Interviewer: What does the binder, a nanobody, cover on this target?

Designer: A mostly greasy patch where a strand, a loop and a helix come together, with charged residues around it. The target is the minor tail protein from Wilnyevirus, possibly just one domain of it.

Interviewer: Here are the two starting sequences.
Target: MSWQVELTKSLDEEGIVAYDVLDSTGHSLRVDVGTRQAIEIYRRGSAIGFSILEWDETGGLISEEHHTSIGLGEPTPVTIPLLVDITTSIYSEYE
Starting nanobody: QVQLVESGGGSVQAGGSLRLSCVASGDLSNVLLYGWFRQAPGKEREGVAALFLSLGHTYYADSVKGRFTVSLDNAKNTVYLQMNSLKPEDTALYYCAALVRELSSSGRYVYETYWGQGTQVTVSA

Designer: Numbers run sequentially along each chain, so they won't match standard antibody schemes. On the target, I70, L72 and L82 supply much of the grease, and D85 and R43 supply charge. The binder's Y111, in CDR3, packs on T68, I70 and I86, its side chain hydrogen-bonds to S89, and its backbone hydrogen-bonds to T68. R101 forms a salt bridge with D85, and the framework residue E44 forms one with R43. Structures and binding effects here are all model predictions, and experiments could disagree.

Interviewer: Start with Y59W. Y59 is in CDR2 and packs on the target's P81. I only have budget for variants that improve binding, so does this swap qualify?

Designer: It doesn't; predicted binding goes down, by a wide margin. The model finds no reliable placement for the variant, so W59 has no contacts to report. Tryptophan is still aromatic but bulkier, so I infer that size is a problem here.

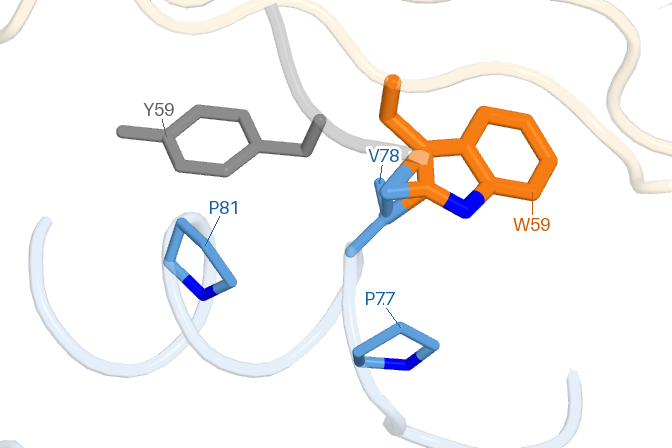
Y59W beside P77, V78 and P81, with the old side chain in gray, the new one in orange and the target's residues in blue. Each close-up shows one of several predicted models, with close polar atoms joined by dashes; the description keeps to bonds found in a majority of the models.

Interviewer: The starting design remains the incumbent, then. Y59L goes smaller at the same spot over P81. A basic question: what does it do to affinity for the target?

Designer: It reduces it, again by a lot, in the predictions. L59 has no dependable pose either. Leucine is greasy but has no aromatic ring, so the ring probably matters as well as the size.

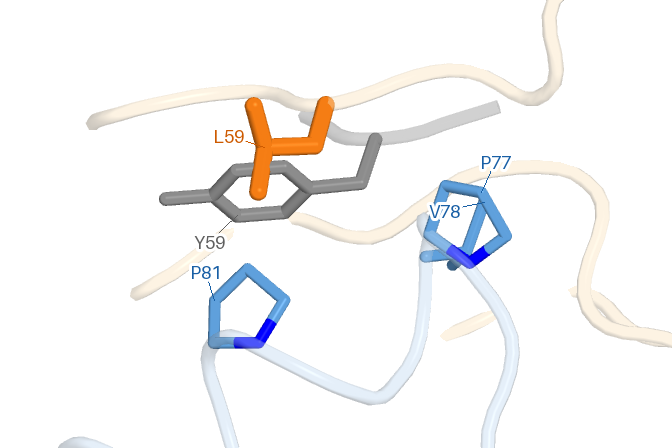
Y59L beside the target's P77, V78 and P81.

Interviewer: Next, three swaps at once: F52W, Y59W and T113V. F52 packs on D85, Y59 on P81, and T113, in CDR3, on L72. Is this variant better, worse or the same as the incumbent?

Designer: Worse, by prediction, though not drastically. None of the three new side chains settles into a trustworthy position. Y59W is predicted to be costly alone, so it may contribute here, but the other two can't be judged separately.

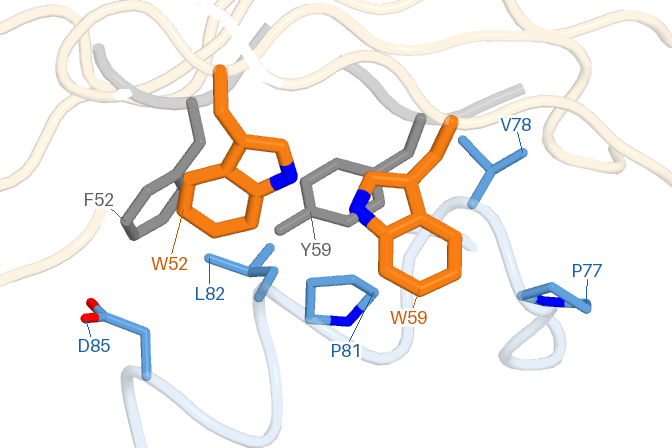
F52W and Y59W near the target's P77, V78, P81, L82 and D85.

Interviewer: Now F52I, R101K and R108F. F52 packs on D85, R101 has its salt bridge with D85, and R108 packs on H67. Does that set qualify for the budget?

Designer: It doesn't; predicted binding goes down clearly. The interface isn't resolved well enough to list new contacts. R101K keeps the positive charge, whereas R108F removes one near acidic E65 and E93. That loss could hurt, but nothing here separates the three.

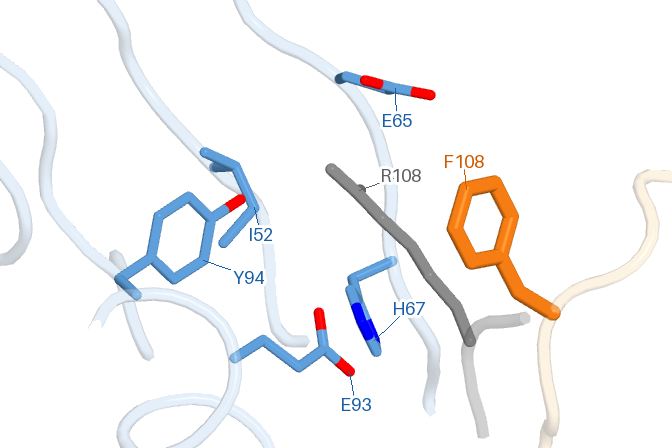
R108F laid onto the earlier design's pose, with the target's I52, E65, H67, E93 and Y94.

Interviewer: What does pairing Y59W with R108L do to affinity? The old residues pack on P81 and H67.

Designer: It lowers the predicted affinity, plainly. Neither new residue has a reliable pose. The bulkier ring at 59 is a likely contributor, given its result alone, while R108L's share stays unknown.

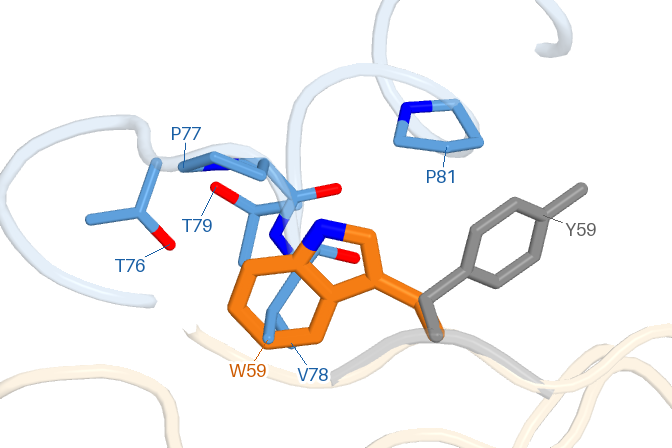
Y59W laid onto the earlier design's pose, with the target's T76, P77, V78, T79 and P81.

Interviewer: Take Y111G, which strips the side chain from the residue that reaches T68, I70, I86 and S89. Better, worse or the same?

Designer: Much worse, according to the model, which no longer places the binder with any confidence. Glycine has no side chain to fill the space or to bond with S89, and that is the probable reason.

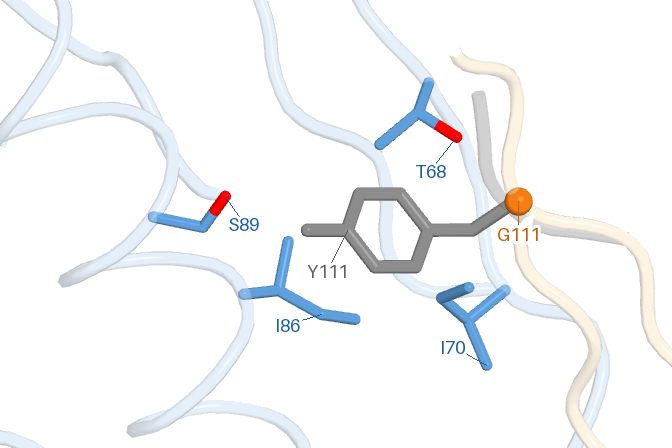
Y111G laid onto the earlier design's pose, with the target's T68, I70, I86 and S89.

Interviewer: Y111D puts a charged side chain there instead, among the same four target residues. Does it qualify?

Designer: It doesn't; binding is expected to drop steeply. There is no settled pose to read contacts from. A short, negatively charged group is a poor match for I70 and I86, I infer.

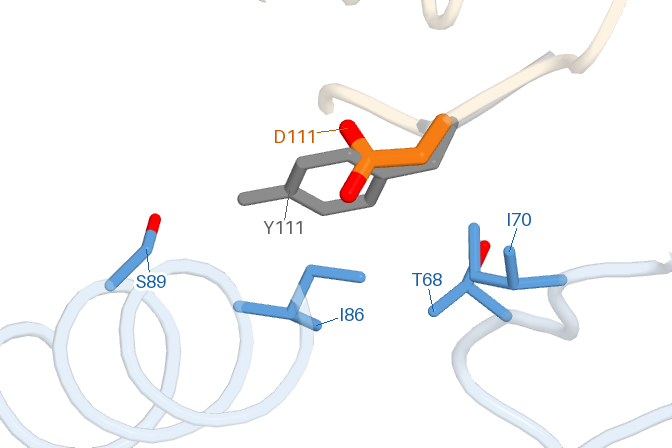
Y111D laid onto the earlier design's pose, with the target's T68, I70, I86 and S89.

Interviewer: And Y59I with Y111S? That changes the contact with P81 and the tyrosine over T68, I70, I86 and S89 together. What happens to affinity?

Designer: The prediction is a large reduction, and the contacts of I59 and S111 can't be assigned. Both swaps remove an aromatic ring, which likely matters, but the pair doesn't show which costs more.

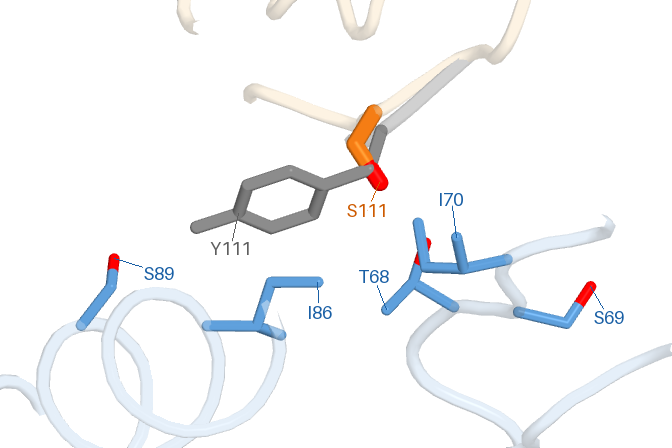
Y111S laid onto the earlier design's pose, with the target's T68, S69, I70, I86 and S89.

Interviewer: Next come L32R, F52L and Y111E. L32, in CDR1, and F52 both pack on D85, and Y111 has the contacts we've covered. How does this variant compare with the incumbent?

Designer: Far worse, as modelled. An arginine at 32 could in principle attract D85, but no confident placement shows it doing so. Y111E swaps a ring for a charge beside greasy residues, a plausible cause, though not an isolated one.

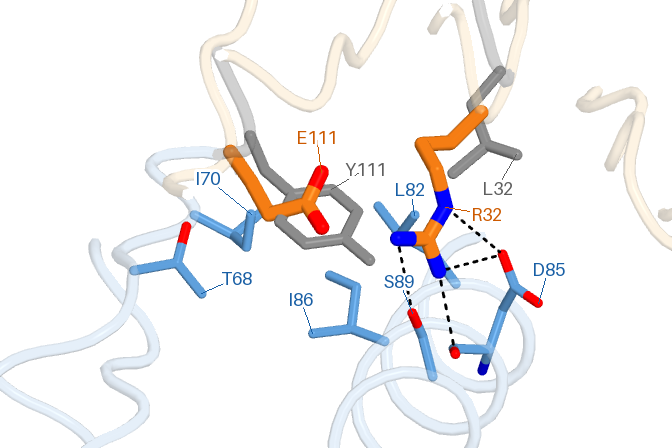
L32R and Y111E near the target's T68, I70, L82, D85, I86 and S89.

Interviewer: Y111N is polar but uncharged, at the position facing T68, I70, I86 and S89. Would my budget cover it?

Designer: It wouldn't; predicted binding goes down, though less severely than with glycine or aspartate. N111's contacts are unresolved. Asparagine can hydrogen-bond but is small and polar, so it probably can't replace the ring's packing.

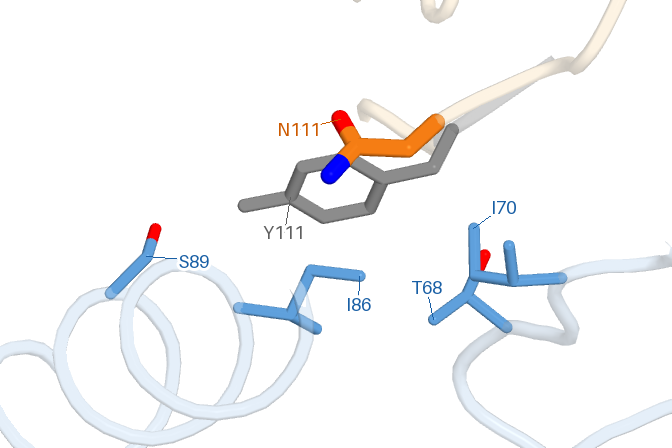
Y111N laid onto the earlier design's pose, with the target's T68, I70, I86 and S89.

Interviewer: Move to CDR1 and L33Y. L33 only grazes the target's L82. What does the swap do to affinity?

Designer: It raises it, clearly, in the predictions, so L33Y is carried forward in a new incumbent. Y33 packs on L82, and its side chain hydrogen-bonds to the backbone of V78. F52 also gains packing on P81. Tyrosine offers both a ring and a hydroxyl, which likely explains the gain.

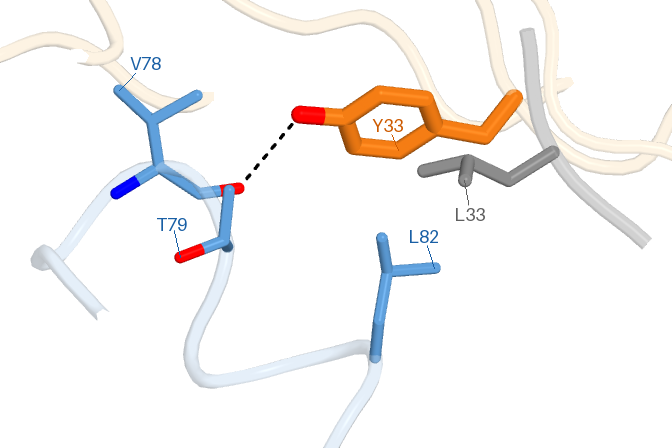
L33Y beside the target's V78, T79 and L82.

Interviewer: On top of L33Y, try F52M and L99V. F52 now packs on P81 and L82, and L99, in CDR3, packs on I70 and L82. Better, worse or the same?

Designer: Much better, the model says, and both swaps join L33Y in the incumbent. M52 packs on P81, L82 and D85, while V99 keeps L82 but gives up I70. Elsewhere, Y33 picks up L72, Y111 shows its backbone hydrogen bond to T68, and Y109 loses S89. Methionine's flexible chain may suit this surface, but the pair shares the credit.

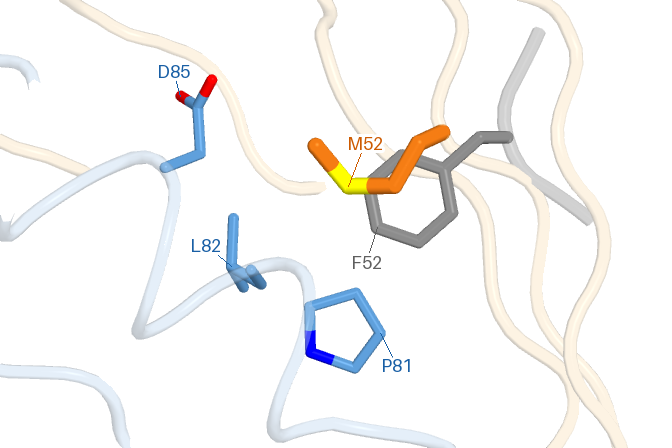
F52M beside the target's P81, L82 and D85.

Interviewer: Now V110F with T113S. V110 lies lightly against H67 and T68, and T113 against I70, G71 and L72. Do they qualify?

Designer: They don't; predicted binding is flat, so the incumbent stays. Both new residues make the same light contacts as the old ones. Y111 gains a hydrogen bond to D85, but M52 loses L82 and E44 sits near the like-charged E74. Those shifts may offset one another.

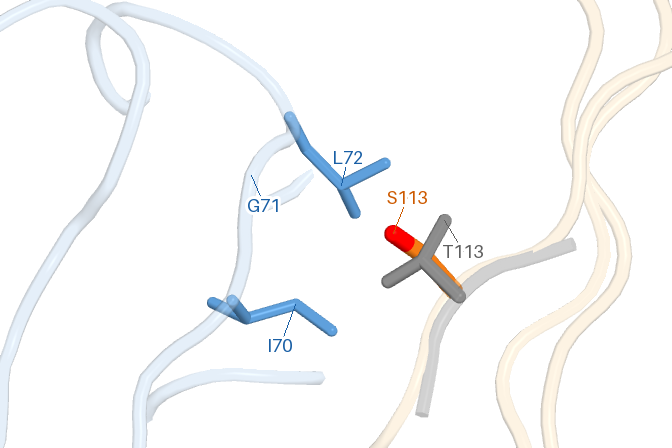
T113S beside the target's I70, G71 and L72.

Interviewer: Back to 111 with Y111Q. The tyrosine packs on T68, I70 and I86, with its backbone bonded to T68. What is the effect on affinity?

Designer: A large predicted reduction, with no dependable pose for Q111. Glutamine is longer than asparagine but still polar and without a ring, so length alone doesn't seem to rescue the position.

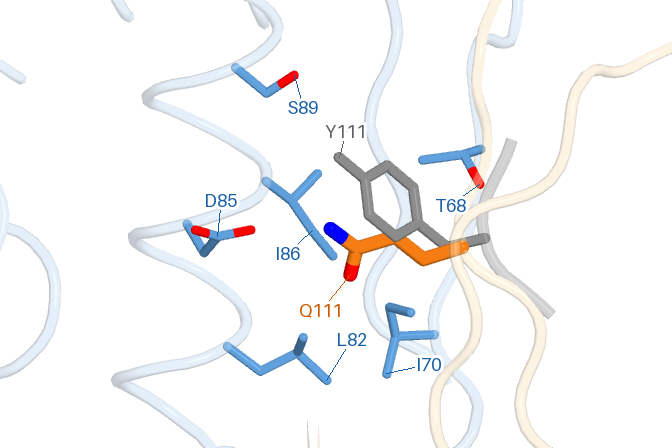
Y111Q laid onto the earlier design's pose, with the target's T68, I70, L82, D85, I86 and S89.

Interviewer: Then L32Y, S104D and Y109F. L32 packs on L82, S104 has no steady target contact, and Y109 hydrogen-bonds to H67 through its backbone. How does the variant compare?

Designer: Better, by a clear predicted margin, so all three swaps are carried forward. Y32 packs on L82 and D85 and hydrogen-bonds to D85. F109 keeps the backbone bond, and D104 still touches nothing steadily. F37 and Y59 both gain packing on V78, while E44 again lies near E74. Y32's added contacts are the likeliest help, but the three aren't separated.

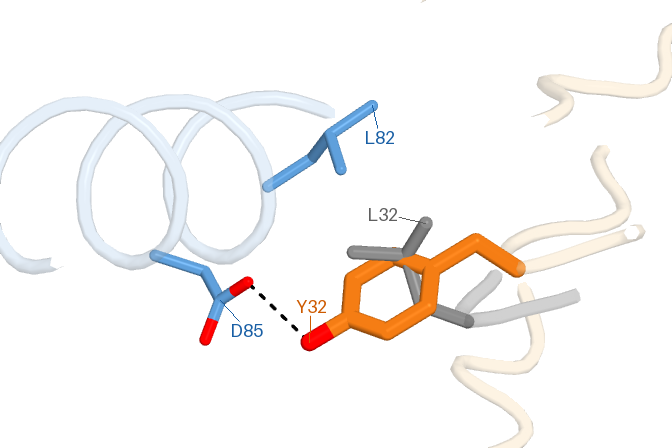
L32Y beside the target's L82 and D85.

Interviewer: A50L enlarges a small CDR2 residue that packs on V78. Is that worth my budget?

Designer: It isn't; predicted binding falls sharply. L50 only skims V78 and L82. Y33 loses L72 and its bond to the V78 backbone, and Y32 loses L82. New contacts, including an R108 salt bridge with E65, don't make up for it. Leucine is probably too bulky here.

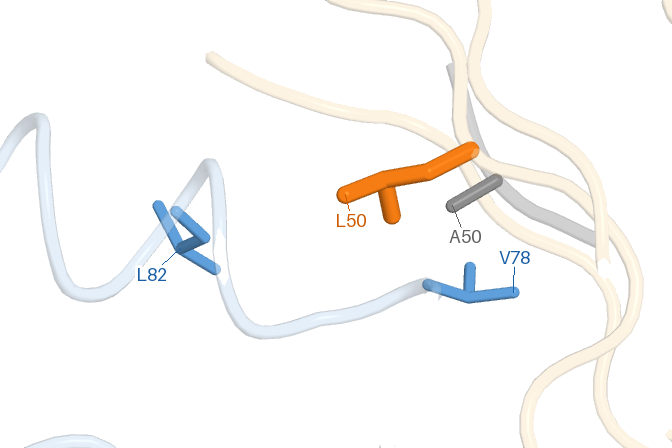
A50L beside the target's V78 and L82.

Interviewer: What about A97N with Y111F? A97 brushes L72, and Y111 packs on T68, I70 and I86 with its backbone bonded to T68.

Designer: Affinity is predicted to fall, plainly. F111 keeps the backbone bond and packs on I86 and S89, but loses T68 and I70. N97 still just brushes L72. Y32 loses its contacts with L82 and D85, a likely part of the cost, though neither swap can be blamed alone.

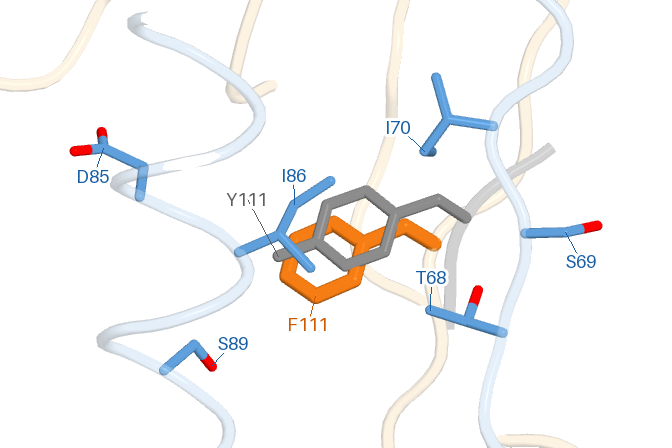
Y111F near the target's T68, S69, I70, D85, I86 and S89.

Interviewer: And Y59V, V110S and T113L? Y59 packs on V78 and P81, V110 on T68, and T113 on G71 and L72, with a side-chain hydrogen bond to the G71 backbone. Better, worse or the same?

Designer: Far worse, in the model's view. V59 keeps V78 but loses P81, S110 has no steady contact, and L113 packs on I70, G71 and L72 without the hydrogen bond. Y33 also loses L72, and F37 loses V78. Lost packing and polar contact probably both matter, in shares we can't assign.

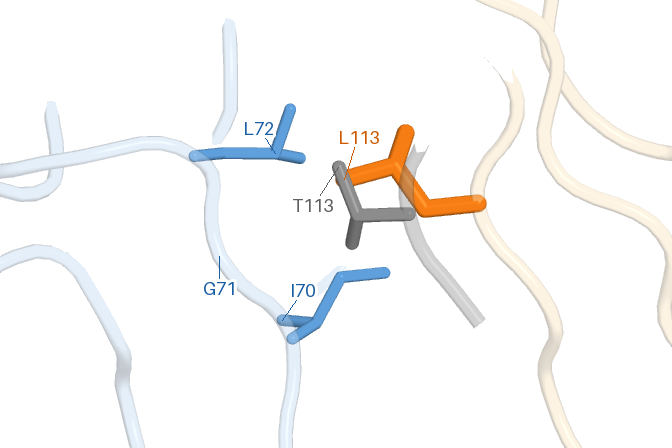
T113L beside the target's I70, G71 and L72.

Interviewer: Which design finishes as the overall best?

Designer: The incumbent carrying L32Y, L33Y, F52M, L99V, S104D and Y109F. It is predicted to bind far better than the starting design, with a confidently modelled interface.
Final nanobody: QVQLVESGGGSVQAGGSLRLSCVASGDLSNVYYYGWFRQAPGKEREGVAALMLSLGHTYYADSVKGRFTVSLDNAKNTVYLQMNSLKPEDTALYYCAAVVRELDSSGRFVYETYWGQGTQVTVSA

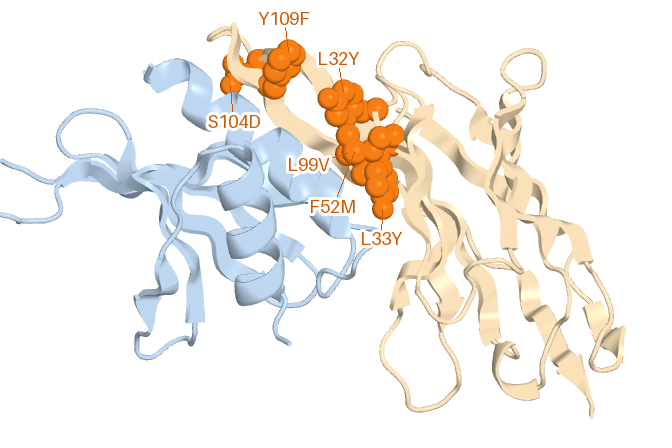
The whole final complex, with the target in pale blue, the binder in pale orange and the side chains that differ from the start as orange spheres.

Interviewer: So what does this target want from a binder?

Designer: The predictions favor tyrosine at 111, set among T68, I70 and I86. Small, polar or acidic replacements all do badly, and phenylalanine was tried only alongside A97N, so the hydroxyl's value is unsettled. They also favor tyrosine at 59, over V78 and P81; tryptophan and leucine each fail there alone.

In CDR1, tyrosine at 33 is the clearest gain, reaching L72, L82 and the V78 backbone. Tyrosine at 32 looks useful against L82 and D85, but it arrived with other swaps. Position 50 should stay small, beside V78.

Methionine at 52 and valine at 99 work as a pair around L82. Keeping arginine at 108, near H67 and E93, and threonine at 113, by G71 and L72, is the cautious choice, since their replacements were tested only in combinations, and none of those is predicted to bind better. Above all, avoid trading the central aromatic rings for charge, and avoid adding bulk where the fit is already close.